The target is an HTH cro/C1-type domain-containing protein from Alphaproteobacteria.

Target sequence: MDVQALIGWNVNRLREDLGISQTELALRCVIVSQGYISKLETGERNPTAVIQFIIATALNVEVGELFSQSNAPAIYIEGPILIKSKRSKIKSLEVQF

Starting antibody Fv, numbered sequentially along each chain: VH: QVQLQQSGPGLVKPSQTLSLTCTVAGGSITSGSYQWSWIRQPAGKGLEWIGRINRRGSTYYNPSLKSRVTISVDTSKNQFSLRLSSVTAEDTAVYYCARGGDLDIDSGLKLDVWGKGTTVTVSS VL: AIRMTQSPSSLSASVGDRVTITCQASQDINISLNWYQQKPGKAPKLLIYVASNLQTGVPSRFSGSGFGTDFTFTISSLQPEDIATYYCQQSYQQPWTFGQGTKLEIK

Backbone model:
């Protein structure tokens, strides 16, 4: 399961159903930029719980709707949950006693 | 350039269904996050947005009309259509199809491409 | 639905005049407002979107401004080809709604 892609897919879907642009959604979120929403919708962001609530409120849905699997692409929901971390690199190979 | 080509009858009898079709030329209905819309204008009056359909097939209809409106898409013909049921003389108007701007790219929604309009008369 | 009220409903002006049309929304729509020009027998044409952005191919004498509920459309120097009815339209919330229009005539 690619949770970040799933959230992005749902945000894009819900925003399109409201008939609003990424810029318009950003304006409604106040503290969230259009650039952030663009990256979020492509699955390139892991939003904090607070950011998720801000976005869901601006979309006029419960936060759980951002995780809806209904009609979602199978590639986003199949398999184990992917963990995407910039800090997963370990310096163990460079640490010598 | 995207162009919208309207077709459909200009005369409809009361209580019948008005049916209009808009063909998209120079682009694909499914490419991008466009809002494929219908708008009407009674003679000498203002503009009323009827509704739209998006690439997912999701529709929104003006609540003033929603029980009588159906908007649909035929992707194989690159067309979207309006059906308005149970028409009366009050539905006499010029009907336009229009493209709402790409919600993923444009900074805001705008109706940037319009059909030439179809004059529809509901005559008893 | 969000109601859009234009002022004035009609006006006459001379070539070269500055023309101003206002549009008021029944609730805060931030900057989500467009302006259209409609000449007799023609479809509306988009002039300005998102309050102040000039659509490609539209002459620079047209401009818009505003925020919240109050918006202004300006023609800096009226030309004979500007005879038309002008409409504002909010894009903040479906159903998208238009003002009642402003009919502009040349003296």
């Amino acid at each position: 399961m690619d949770v970040q892609a799933l959230i992005g897919w749902n945000v894009n879907r819900l925003r399109e159903d409201l008939g609003i642009s990424q810029t318009e959604l950003a304006l409604r979120c106040v503290i969230v930029s259009q650039g952030y929403i663009s990256k979020l919708e492509t699955g390139e962001r892991n939003p904090t719980a607070v950011i998720q609530f801000i976005i869901a409120t601006a979309l006029n849905v419960e936060v759980g709707e951002l995780f809806s699997q209904s009609n979602a692409p199978a590639i986003y929901i199949e398999g184990p949950i992917l963990i995407k971390s910039k800090r997963s690199k370990i310096k163990s190979l460079e640490v010598q006693f | 350039q995207v162009q919208l080509q309207q077709s459909g009858p200009g005369l409809v009898k009361p209580s019948q269904t008005l049916s209009l079709t808009c063909t998209v030329a120079g682009g694909s209905i499914t490419s991008g996050s466009y809002q494929w819309s219908w708008i009407r204008q009674p003679a000498g009056k203002g503009l009323e947005w009827i509704g739209r359909i998006n690439r997912r097939g999701s529709t929104y209809y003006n609540p003033s009309l929603k029980s009588r409106v159906t908007i649909s898409v035929d992707t194989s013909k690159n067309q979207f259509s309006l059906r308005l049921s149970s028409v009366t003389a009050e539905d006499t108007a010029v009907y336009y199809c229009a493209r709402g701007g790409d919600l993923d790219i444009d900074s805001g929604l705008k109706l940037d491409v319009w059909g030439k309009g179809t004059t529809v008369t509901v005559s008893s | 639905a969000i109601r859009m009220t234009q002022s004035p409903s009609s006006l006459s002006a001379s070539v070269g005049d500055r023309v101003t049309i206002t549009c008021q929304a029944s609730q805060d729509i931030n900057i989500s407002l467009n302006w259209y020009q409609q000449k007799p027998g023609k479809a509306p044409k988009l002039l300005i979107y998102v309050a102040s952005n000039l659509q490609t191919g539209v002459p620079s004498r047209f401009s818009g401004s505003g925020f919240g509920t109050d918006f202004t459309f300006t023609i800096s120097s009226l030309q004979p080809e500007d005879i038309a009815t002008y409409y504002c339209q909010q894009s903040y919330q479906q159903p998208w709604t238009f003002g009642q229009g402003t009919k502009l005539e040349i003296k």

All structures and binding outcomes here are computed predictions, not measurements.

## Candidate 1

With light-chain S32E and Y92H, the design comes out behind the starting Fv in the prediction. S32 hydrogen-bonds to target E24, whereas glutamate puts a like charge beside it. H92 loses the tyrosine's packing on target E24 and R28 and its backbone hydrogen bond to R28. Either loss could be responsible, and the starting Fv remains the current lead.

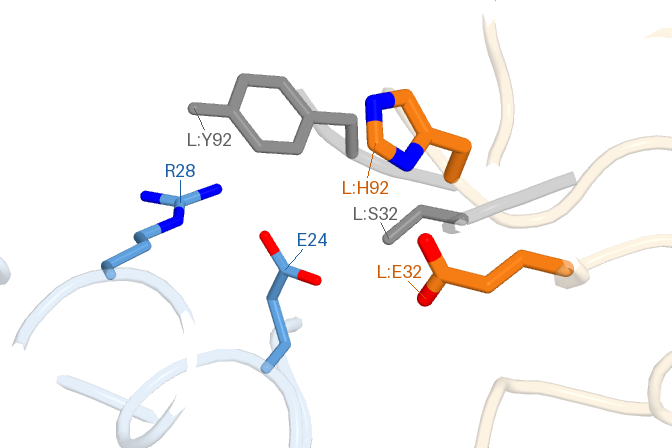
Light-chain Y92H and S32E near target E24 and R28, with old side chains gray, new ones orange and target residues blue. The close-ups each come from a single predicted structure, whose polar contacts are dashed; the discussion ignores those that don't recur across predictions.

## Candidate 2

Heavy-chain I105E with light-chain N30H gives a better predicted binder. N30 only grazes target L27, while histidine packs on L27 and E24 and hydrogen-bonds to E24. E105 merely brushes target S21, though neighboring heavy-chain D106 gains a hydrogen bond to target T23. The histidine is a plausible contributor, but is not tested alone. Both mutations enter the current lead.

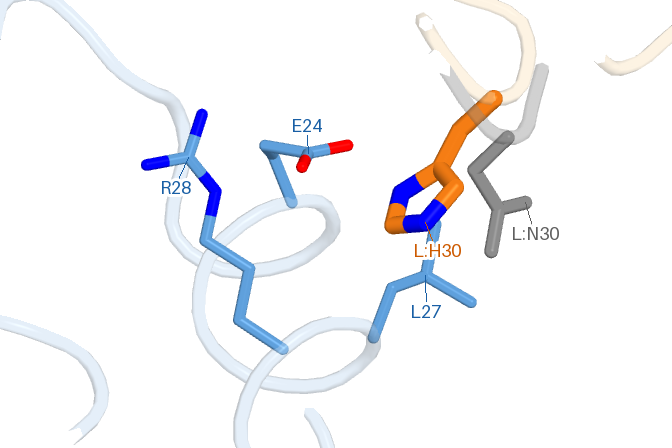
Light-chain N30H with target E24, L27 and R28.

## Candidate 3

Heavy-chain R56Y and the light-chain reversion H30N send computed binding sharply down. Y56 keeps the hydrogen bond to target N12 and packs on W9, R13 and E16, but cannot form arginine's salt bridge with E16. The reversion also removes histidine's contacts with target E24. Added aromatic packing apparently cannot offset these losses, and the current lead stands.

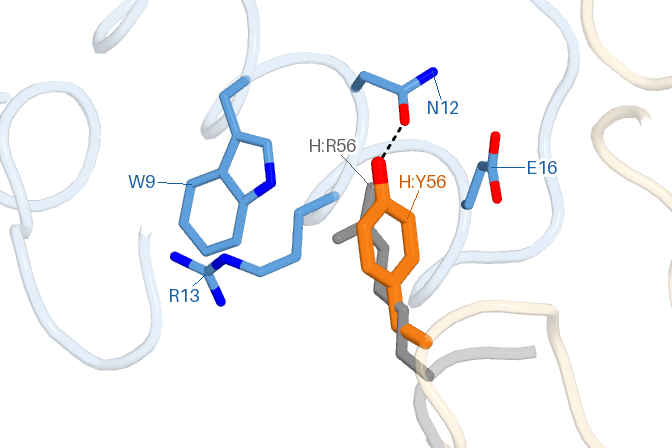
Heavy-chain R56Y with target W9, N12, R13 and E16.

## Candidate 4

Heavy-chain S33P and light-chain Q94W are predicted to destabilize the complex considerably. Proline packs on target E16 but lacks serine's hydrogen bond to it. W94 retains the hydrogen bonds to the target backbone at D17 and L18 and packs on L18 and G19. The missing hydroxyl or proline's rigidity may be the cost. Neither mutation is kept.

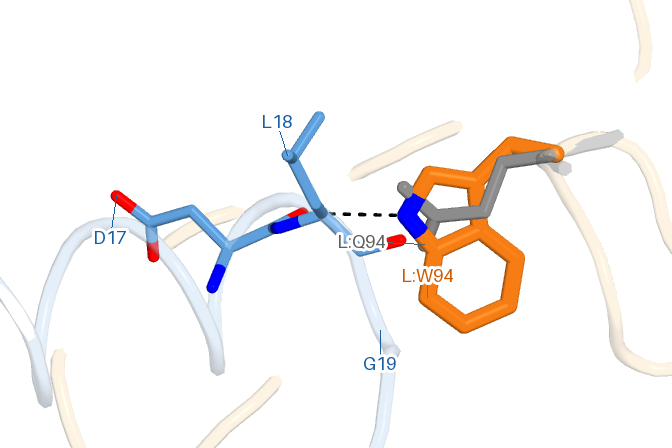
Light-chain Q94W with target D17, L18 and G19.

## Candidate 5

Combining heavy-chain R52K and L103A yields a much poorer predicted binder. Lysine preserves the hydrogen bond to the backbone of target D17. Alanine keeps its backbone hydrogen bond to target R15 but loses leucine's packing on G19 and I20, suggesting that this loop needs a larger side chain against it. The current lead is unchanged.

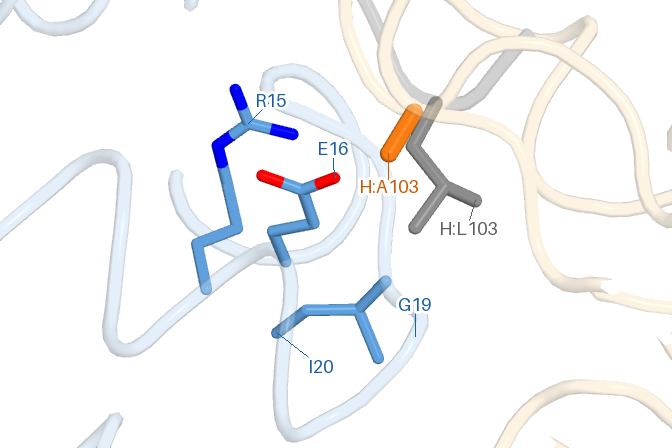
Heavy-chain L103A with target R15, E16, G19 and I20.

## Candidate 6

Computed binding goes up with heavy-chain D106S and L109A. The mutated residues offer little explanation: S106 trades aspartate's hydrogen bond to target T23 for a faint contact, and A109, like the leucine, only skims the target loop. Nearby, heavy-chain L103 regains packing on target S21 and a backbone hydrogen bond with Q22, so smaller neighbors may let it settle better. This candidate becomes the current lead.

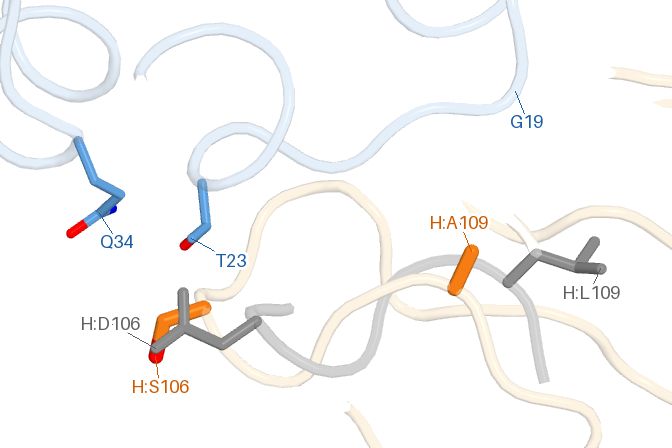
Heavy-chain D106S and L109A with target G19, T23 and Q34.

## Candidate 7

Heavy-chain N54Y with light-chain S32Y falls far behind in the prediction. The original residues hydrogen-bond to target D17 and E24, respectively. The bulky rings may not fit there, but the modelled complex is too uncertain to show new contacts. Both mutations are dropped.

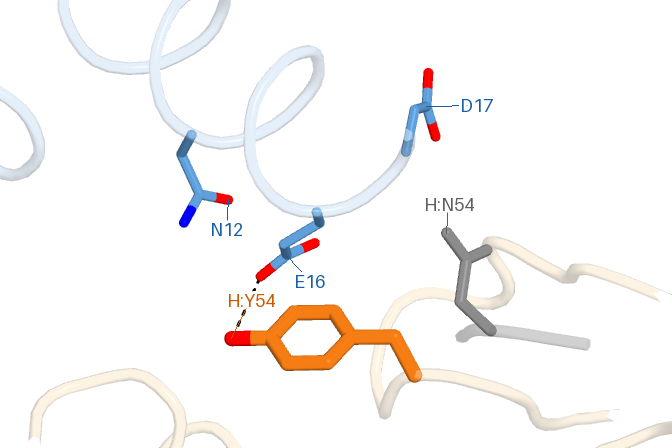
Heavy-chain N54Y with target N12, E16 and D17.

## Candidate 8

Heavy-chain R55Q and light-chain Q94Y make a poorer predicted binder. Q55 replaces the salt bridge to target E16 with a neutral hydrogen bond and loses the bond to N12. Y94 packs on target L18 and G19 but gives up glutamine's hydrogen bonds to the D17 and L18 backbone. Both positions lose polar interactions, which may explain the decline. The current lead holds.

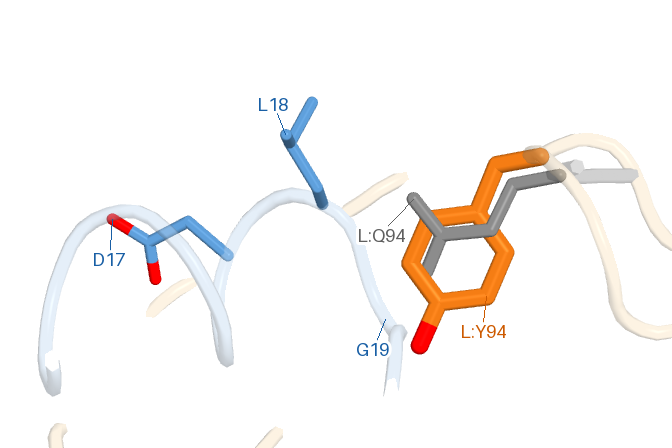
Light-chain Q94Y with target D17, L18 and G19.

## Candidate 9

With heavy-chain R52L and R56T, computed binding drops steeply. The mutations remove the arginines that reach the target's D17 backbone and its N12, R13 and E16. No reliable binding arrangement emerges, so the role of lost charge and reach remains an inference. The candidate is set aside.

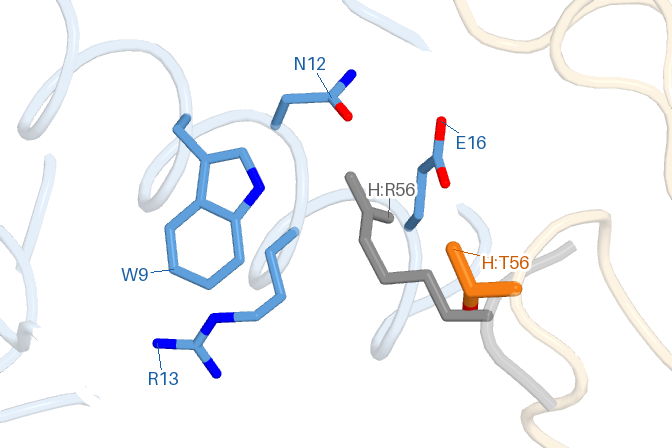
Heavy-chain R56T with target W9, N12, R13 and E16.

## Candidate 10

Heavy-chain R56N and light-chain S32H are predicted to destabilize the complex strongly. H32 keeps the hydrogen bond to target E24 and adds packing. N56, however, only grazes target R13 and D17, losing the E16 salt bridge and N12 hydrogen bond. As with tyrosine and threonine here, the missing positive charge is a likely factor. The current lead stays.

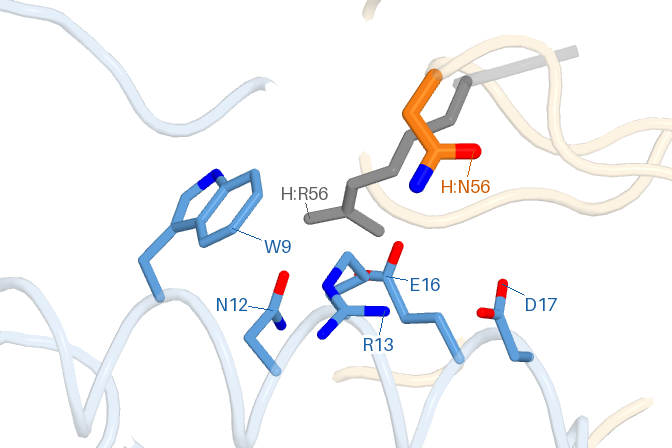
Heavy-chain R56N with target W9, N12, R13, E16 and D17.

## Candidate 11

The heavy-chain pair L103Q and S106I comes out behind in the prediction. Glutamine still packs on target G19 and hydrogen-bonds to the I20 backbone, but loses leucine's packing on I20 and S21 and the backbone bond with Q22. I106 makes only faint contacts. A polar group seems a poor substitute for nonpolar packing here, and neither mutation is carried forward.

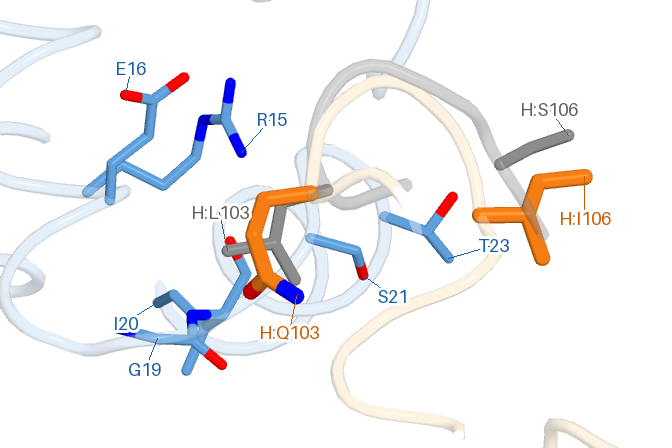
Heavy-chain L103Q and S106I with target R15, E16, G19, I20, S21 and T23.

## Candidate 12

Heavy-chain S33A together with N54H is a far poorer predicted binder. Both new residues pack on target E16, but the hydrogen bonds from S33 to E16 and from N54 to target D17 disappear. These carboxylates appear to need hydrogen-bond donors more than simple contact. The current lead is retained.

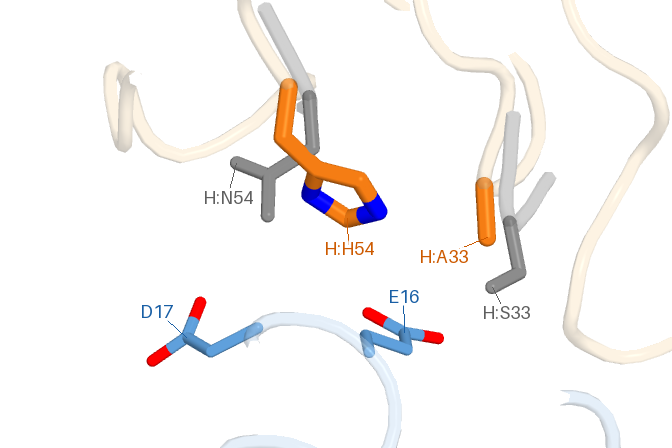
Heavy-chain N54H and S33A with target E16 and D17.

## Candidate 13

Light-chain I31P and W96S are predicted to stabilize the complex. Proline packs on target L27 as isoleucine does, and S96 loses tryptophan's slight contact with target G19. These contacts do not explain the gain. It may be indirect, since the backbone of heavy-chain E105 now hydrogen-bonds with target Q22 and T23. Both mutations join the current lead.

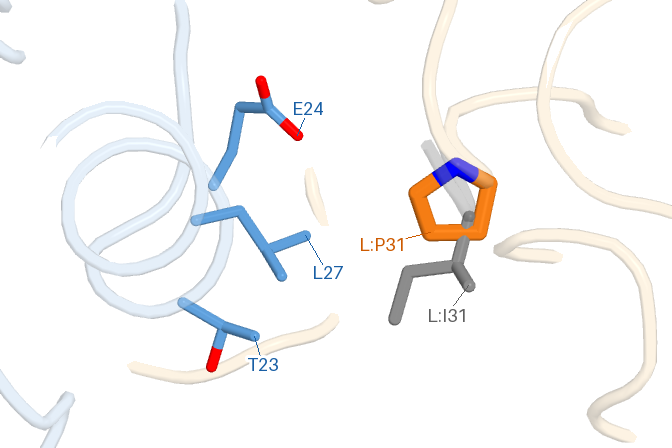
Light-chain I31P with target T23, E24 and L27.

## Candidate 14

Computed binding goes far down with heavy-chain R52T and light-chain Y92R. Threonine no longer reaches the backbone of target D17. R92 gains a salt bridge with target E24, but loses packing on R28 and places a positive charge beside it, which may offset the benefit. The E105 backbone pairing in the heavy chain also largely disappears. The current lead stands.

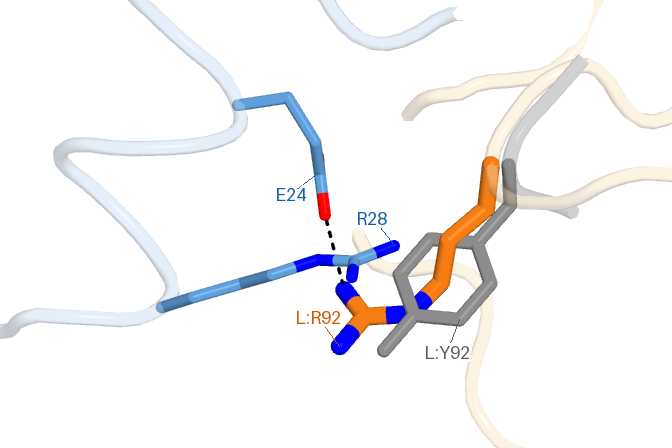
Light-chain Y92R with target E24 and R28.

## Candidate 15

Heavy-chain Q35H and N54H leave the design behind in the prediction. H35 turns a marginal contact into a hydrogen bond with the backbone of target E16, and H54 bonds to E16 instead of D17. Heavy-chain R55 meanwhile loses its E16 salt bridge and its bond to target N12, so the histidines may displace a more valuable partner. Neither is kept.

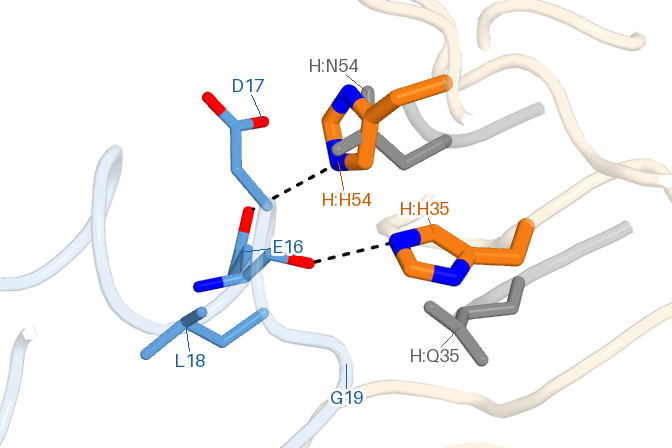
Heavy-chain Q35H and N54H with target E16, D17, L18 and G19.

## Final design

Candidate 13 is the best overall, a far better predicted binder than the starting Fv, with a confidently modelled interface. It carries heavy-chain I105E, D106S and L109A and light-chain N30H, I31P and W96S.

Final sequence: VH: QVQLQQSGPGLVKPSQTLSLTCTVAGGSITSGSYQWSWIRQPAGKGLEWIGRINRRGSTYYNPSLKSRVTISVDTSKNQFSLRLSSVTAEDTAVYYCARGGDLDESSGAKLDVWGKGTTVTVSS VL: AIRMTQSPSSLSASVGDRVTITCQASQDIHPSLNWYQQKPGKAPKLLIYVASNLQTGVPSRFSGSGFGTDFTFTISSLQPEDIATYYCQQSYQQPSTFGQGTKLEIK

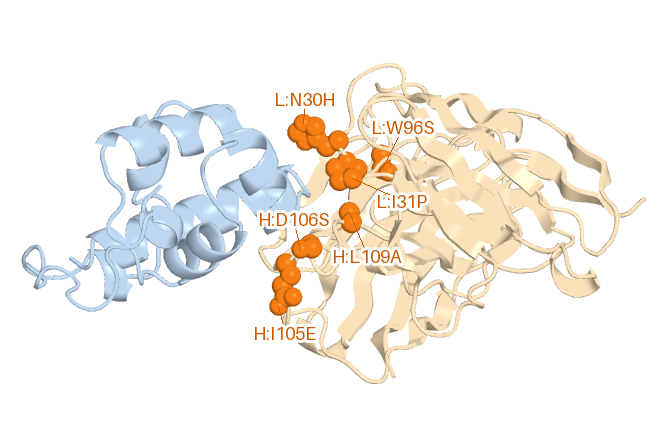
The final complex, with the target pale blue, the binder pale orange and side chains that differ from the start as orange spheres.

## What the predictions favor

Because mutations come in pairs, preferences at single positions are inferences.

At target E16 and D17, the predictions favor positive charge and hydrogen-bond donors. Heavy-chain R55 and R56 form salt bridges with E16, while heavy-chain S33, R52, N54 and S58 hydrogen-bond to this acidic patch. Light-chain Q94 bonds to the adjoining target backbone.

Along target G19 to T23, they favor a nonpolar leucine at heavy-chain 103, backbone hydrogen bonds from heavy-chain 103 and 105, and small residues at heavy-chain 106 and 109.

At target E24, L27 and R28, they favor rings that pack: light-chain H30, which also hydrogen-bonds to E24, along with light-chain P31 and Y92.

The changes to avoid are replacing the heavy-chain arginines at 52, 55 and 56, even with lysine at 52, trading hydrogen bonds to target E16 and D17 for packing, and placing like charges beside target E24 or R28.